The target is the lipoprotein LppU from Mycobacteroides.

Target sequence: MSKAECGAPDDNYIVVQQTRNRDECVADVDYKFWSTTADGHEYAVCMDYHWIRDTCLSITKRDSHRVSCDDASQPGREKPVRLVVDTTSLSRCPDGGFAHPVRKFSVCTQTQK

Starting binder sequence: LEELMRRVEADLARIAAESSRSHPKSLVGFYLIQDFDYEYADRFLVVFIFASGRVKNELLNAEELLAALENGEFEKYRR

All complex structures were predicted, and every effect on binding was inferred from their computed interface scores rather than measured.

## Mutant 1: G29N

With G29N, in the binder's first strand, predicted affinity fell sharply, and the starting design remained the template. The glycine had only grazed target V16 and Q17, whereas asparagine hydrogen-bonded to the backbone of V15 and V16. However, neighbouring binder F30 lost its backbone hydrogen bond to V16, and other contacts shifted. A side chain here probably disturbed the pairing of binder and target strands.

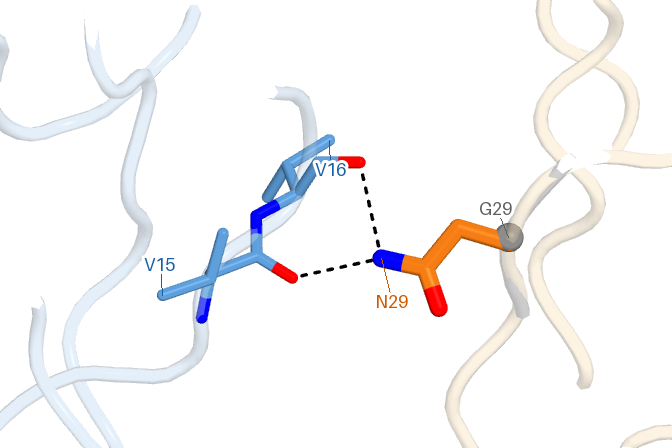
G29N beside target V15 and V16 (blue), with the old residue in gray, overlaid on the new pose, and the new one in orange. Here and below, any dashes link polar atoms that lie close in one sampled model; the text follows the consensus of the predictions, so the two can differ.

## Mutant 2: F36Y

The binder loop mutation F36Y was inferior by the score and was dropped. Phenylalanine had packed against target W51, I52, R53, P80, V81, R82, L83 and V107, and tyrosine kept all but I52. So similar a footprint explains little, though the added hydroxyl may have been unwelcome in a largely nonpolar pocket.

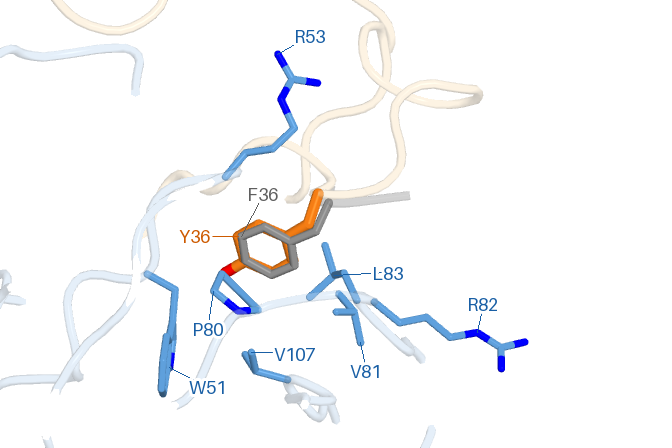
F36Y among target W51, R53, P80 to L83 and V107.

## Mutant 3: V55T

Predicted affinity rose with V55T, in the binder's third strand, and this mutant became the template. Both residues lay against target R103. Elsewhere, binder Y31 and I49 gained contact with target V16, and Y31 hydrogen-bonded to the backbone of target Y49. Threonine keeps valine's strand-friendly branching and adds a hydroxyl, which may suit the polar surroundings of an arginine.

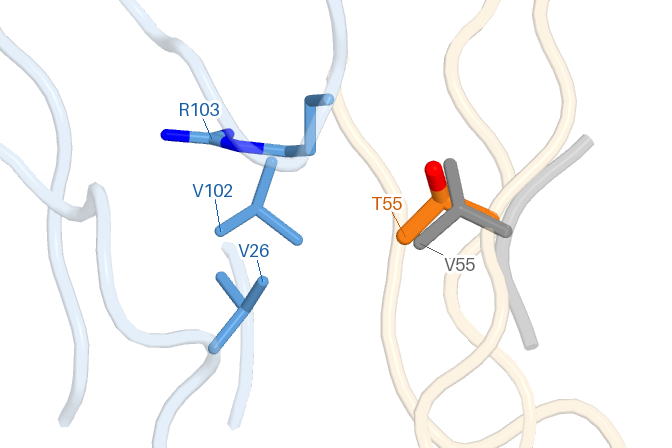
V55T near target V26, V102 and R103.

## Mutant 4: Y31R

Y31R, in the first strand, was superior by the score and was carried forward with T55. The tyrosine had packed against target I14, V16, D48 and F105 and bonded to the Y49 backbone. Arginine kept I14 and V16 and formed a salt bridge with D48, which plausibly outweighed its closeness to the positive target R103. Binder I33 also traded target W51 for F105, while binder F36 left I52 and gained a backbone hydrogen bond to R53.

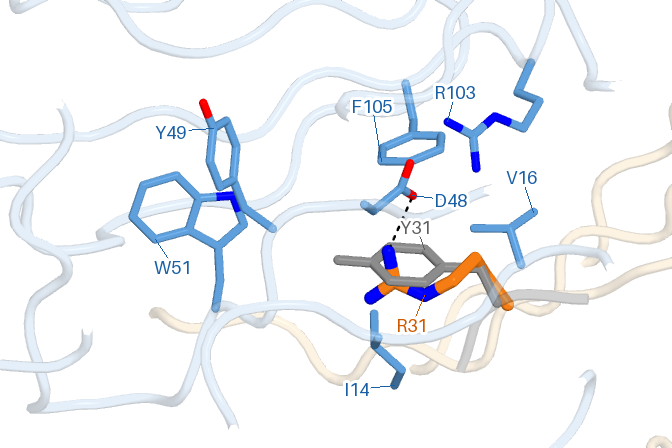
Y31R with target I14, V16, D48, R103 and F105.

## Mutant 5: Y40V

Y40V left predicted affinity essentially unchanged and was not adopted. Neither residue at this binder loop position touched the target consistently, which probably explains the indifference. Elsewhere, binder R21 gained a salt bridge to target E24, and binder F36 lost its backbone bond to R53.

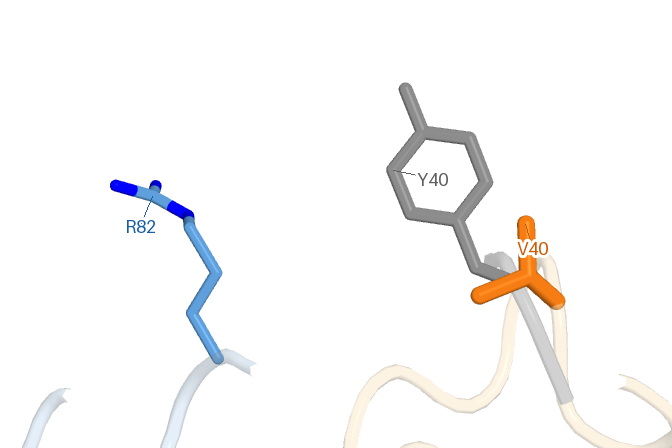
Y40V with target R82.

## Mutant 6: F36N

Predicted affinity was lower for F36N, so the template kept its phenylalanine. Where the ring had packed broadly, asparagine only brushed target R53 and P80 to L83, and lost W51 and V107 altogether. A small polar amide presumably left the pocket underfilled.

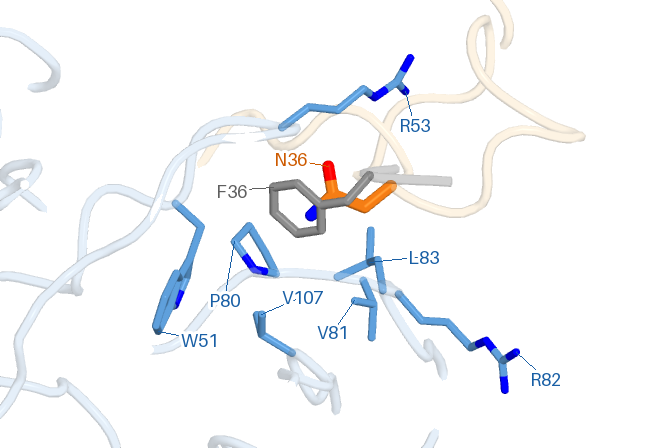
F36N with target W51, R53, P80 to L83 and V107.

## Mutant 7: I49F

In the binder's second strand, I49F lowered predicted affinity and was set aside. Isoleucine had rested on target Q17, V26 and R103, and phenylalanine kept Q17 and V26. Binder R31 also lost its packing on V16 and moved away from R103, and the backbone bond from binder F36 to R53 disappeared. The rigid ring may have been bulky enough to shift the binder on the target.

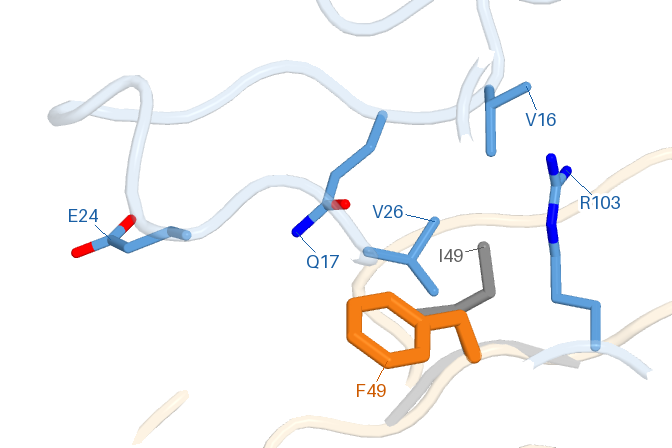
I49F near target Q17, V26 and R103.

## Mutant 8: Y38E

By the score, Y38E was level with the template, which stayed as it was. The tyrosine, in a binder loop, had packed on target R53 and D54 and hydrogen-bonded to D54. Glutamate made only glancing contact with R53 and formed no salt bridge. The tyrosine's contacts apparently contributed little.

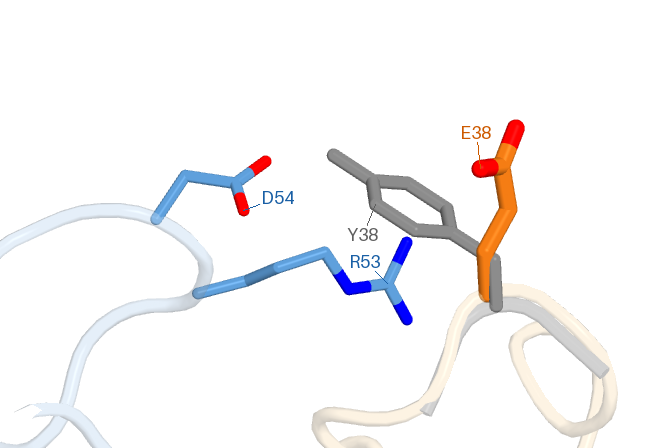
Y38E beside target R53 and D54.

## Mutant 9: R31N

Predicted affinity held steady with R31N, and arginine was retained. Asparagine gave up the packing on target I14 and V16 and the salt bridge, but hydrogen-bonded to both D48 and R103. Binder N57 also gained contact with target V85. Neutral hydrogen bonds, free of repulsion from R103, seem to have been a fair exchange.

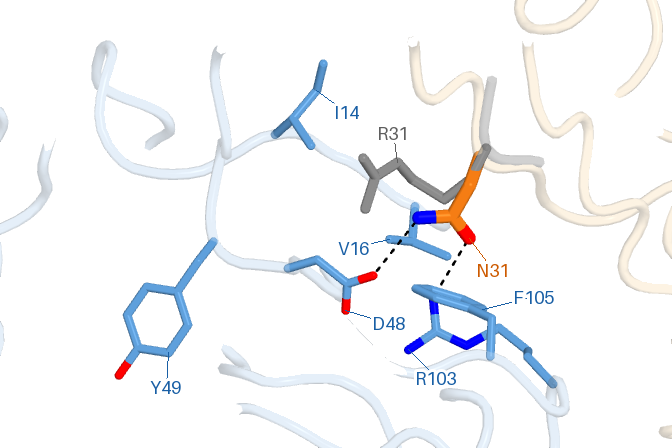
R31N with target I14, V16, D48 and R103.

## Mutant 10: Y38P

Y38P made no real difference to predicted affinity and was not kept. Like glutamate, proline lost target D54 and scarcely reached R53, and binder F36 lost its backbone bond to R53 as well. That such different residues were tolerated suggests that position 38 was peripheral.

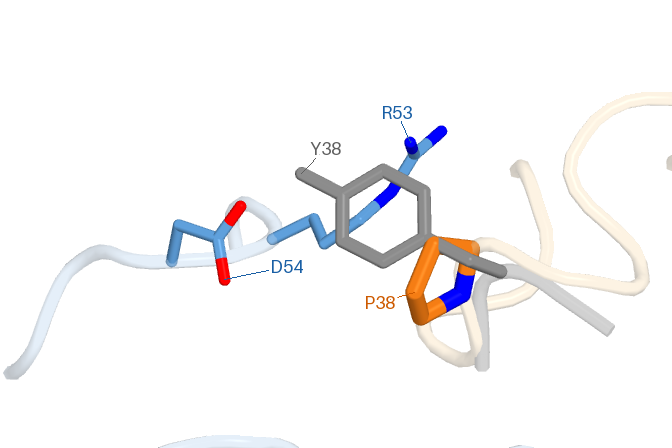
Y38P next to target R53 and D54.

## Mutant 11: F36L

The F36L mutant was inferior to the template by the score and was discarded. Leucine still packed on target R53, P80, R82 and L83, but lost W51, V81, V107 and the backbone bond to R53. Binder Y38 also stopped packing on D54. Hydrophobicity alone was apparently insufficient, and the pocket seemed to need the reach of a plain aromatic ring.

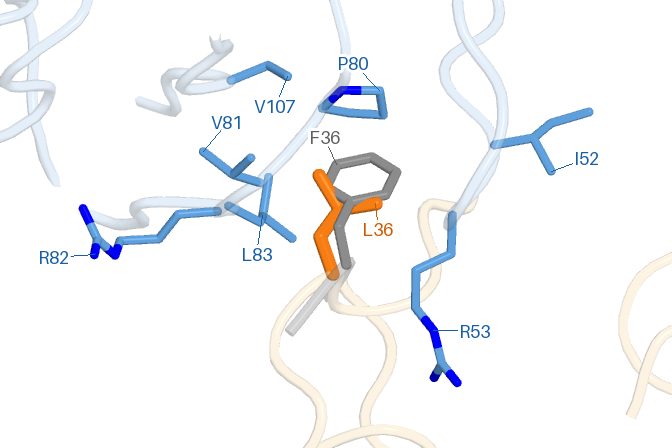
F36L among target R53, P80 to L83 and V107.

## Mutant 12: I33E

Predicted affinity fell when I33E was introduced into the first strand, so isoleucine stayed. It had packed on target L83 and F105, whereas glutamate touched only L83. Placing a carboxylate against this nonpolar patch without a charged partner probably cost more than binder I49 recovered by regaining V16.

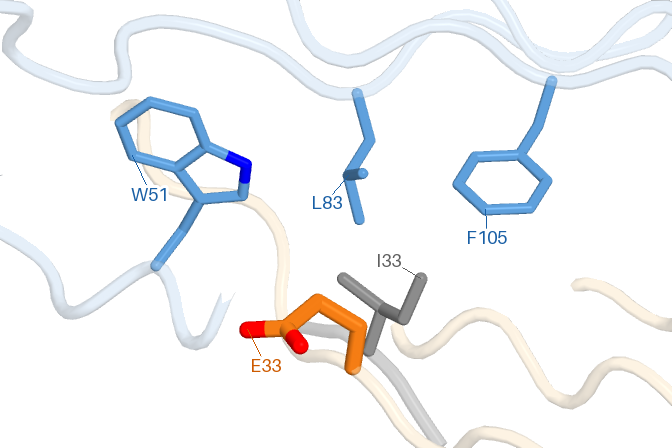
I33E with target W51, L83 and F105.

## Mutant 13: R31H

For R31H, predicted affinity was comparable to that of the template, which was left unchanged. Histidine preserved the packing on target I14 and V16, and both packed on and hydrogen-bonded to D48 in place of the salt bridge. Arginine, asparagine and histidine thus all offered D48 a polar partner, which may matter more here than a full positive charge.

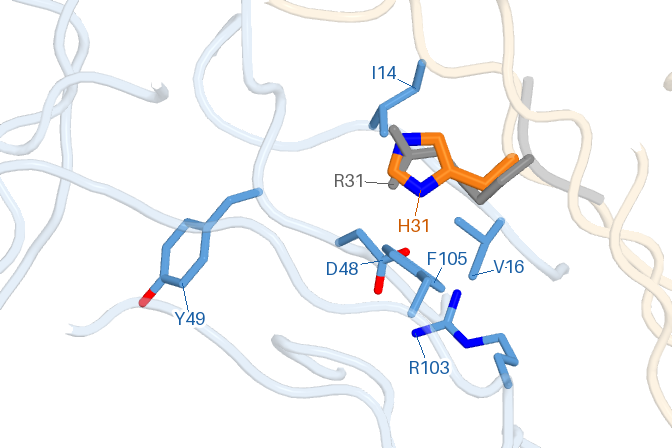
R31H with target I14, V16, D48 and R103.

## Mutant 14: R21D

Reversing a charge in a binder loop with R21D gave lower predicted affinity, and the mutation was not taken further. Arginine had hydrogen-bonded to the backbone of target Q18, while aspartate instead formed a salt bridge with target R20. The new pair evidently did not compensate, perhaps because exposed salt bridges are often weak and aspartate cannot donate a hydrogen bond to a backbone carbonyl.

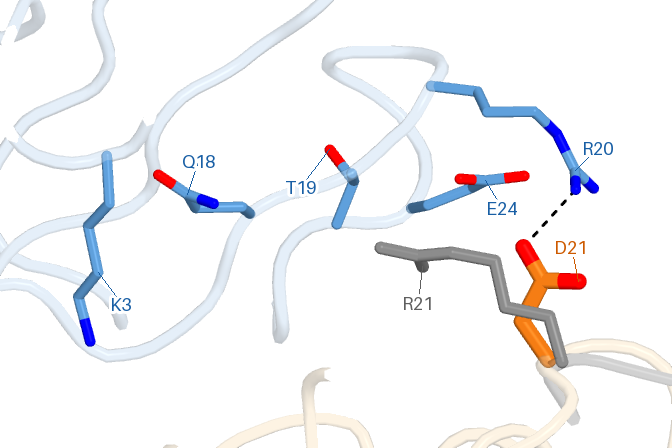
R21D near target Q18, R20 and E24.

## Mutant 15: I49E

I49E proved inferior by the score, and the template stood. Glutamate formed a salt bridge with target R103 but gave up isoleucine's packing on Q17, V26 and R103. The charge pair probably could not repay the loss of nonpolar contact.

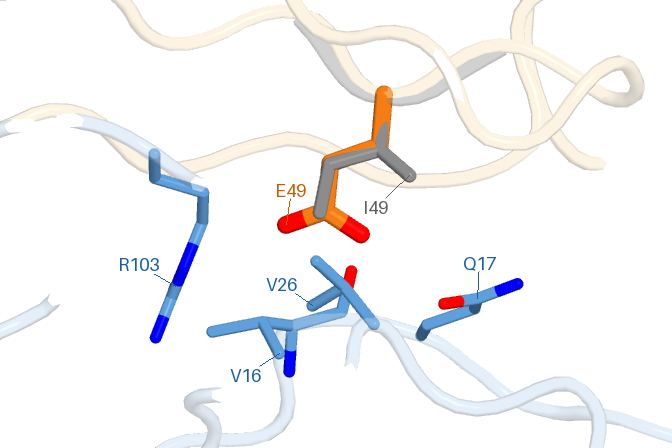
I49E with target Q17, V26 and R103.

## Mutant 16: I49K

With I49K, predicted affinity neither rose nor fell appreciably, and isoleucine was kept. Lysine lost target Q17 and R103, but still packed on V26 and hydrogen-bonded to the backbone of E24. Its slim aliphatic stem may have covered V26, as glutamate had not, without the bulk of phenylalanine.

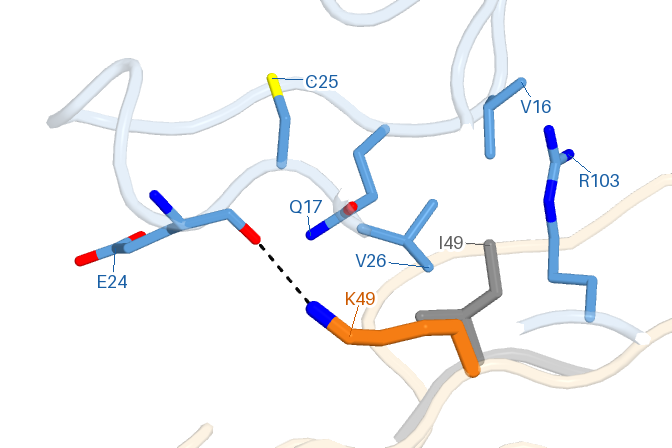
I49K near target Q17, E24, V26 and R103.

## The resulting design

The best design carried V55T and Y31R. It was far superior to the start by the score, and its interface was predicted with confidence.

Final binder sequence: LEELMRRVEADLARIAAESSRSHPKSLVGFRLIQDFDYEYADRFLVVFIFASGRTKNELLNAEELLAALENGEFEKYRR

In this model, binder T55 also hydrogen-bonded to the backbone of target V102. That bond was not evident when the mutation first appeared, so it is only a tentative explanation for the benefit of threonine.

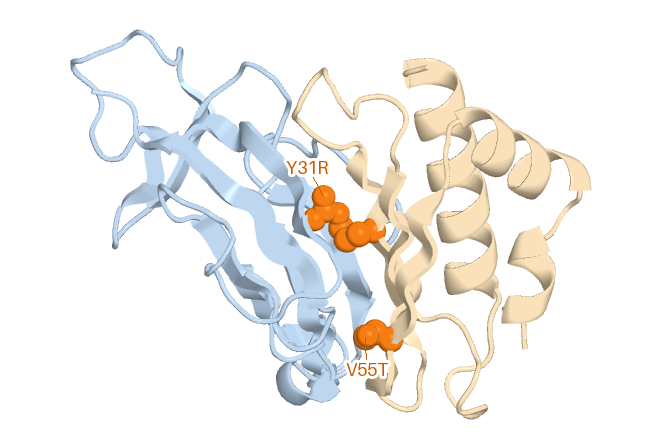
The whole final complex, with the target in pale blue, the binder in pale orange and the side chains that differ from the start as orange spheres.

## What LppU wants from a binder

The predictions favored a binder strand paired through F30 with the backbone of target V16, with glycine preceding it at position 29. They also favored phenylalanine at binder position 36, in the pocket formed by target W51, R53, P80 to L83 and V107, and nonpolar isoleucine at 33 against target L83 and F105. Binder L45, V47 and L59 extended this packing across target L83, V85, R103 and F105, but were never varied.

Around that core, the models preferred a polar partner for target D48 at binder position 31, where arginine, asparagine and histidine served about equally. They preferred threonine to valine at 55, beside target R103, and arginine to aspartate at 21, by the target Q18 backbone. At binder position 49, an aliphatic surface against target V26 seemed best, from either isoleucine or lysine. Binder positions 38 and 40 tolerated the changes tried.

On these predictions, the things to avoid were disturbing the strand pairing, shrinking or hydroxylating the ring at 36, placing a bulky ring at 49, and introducing acids at 21, 33 or 49, even where they made a new salt bridge.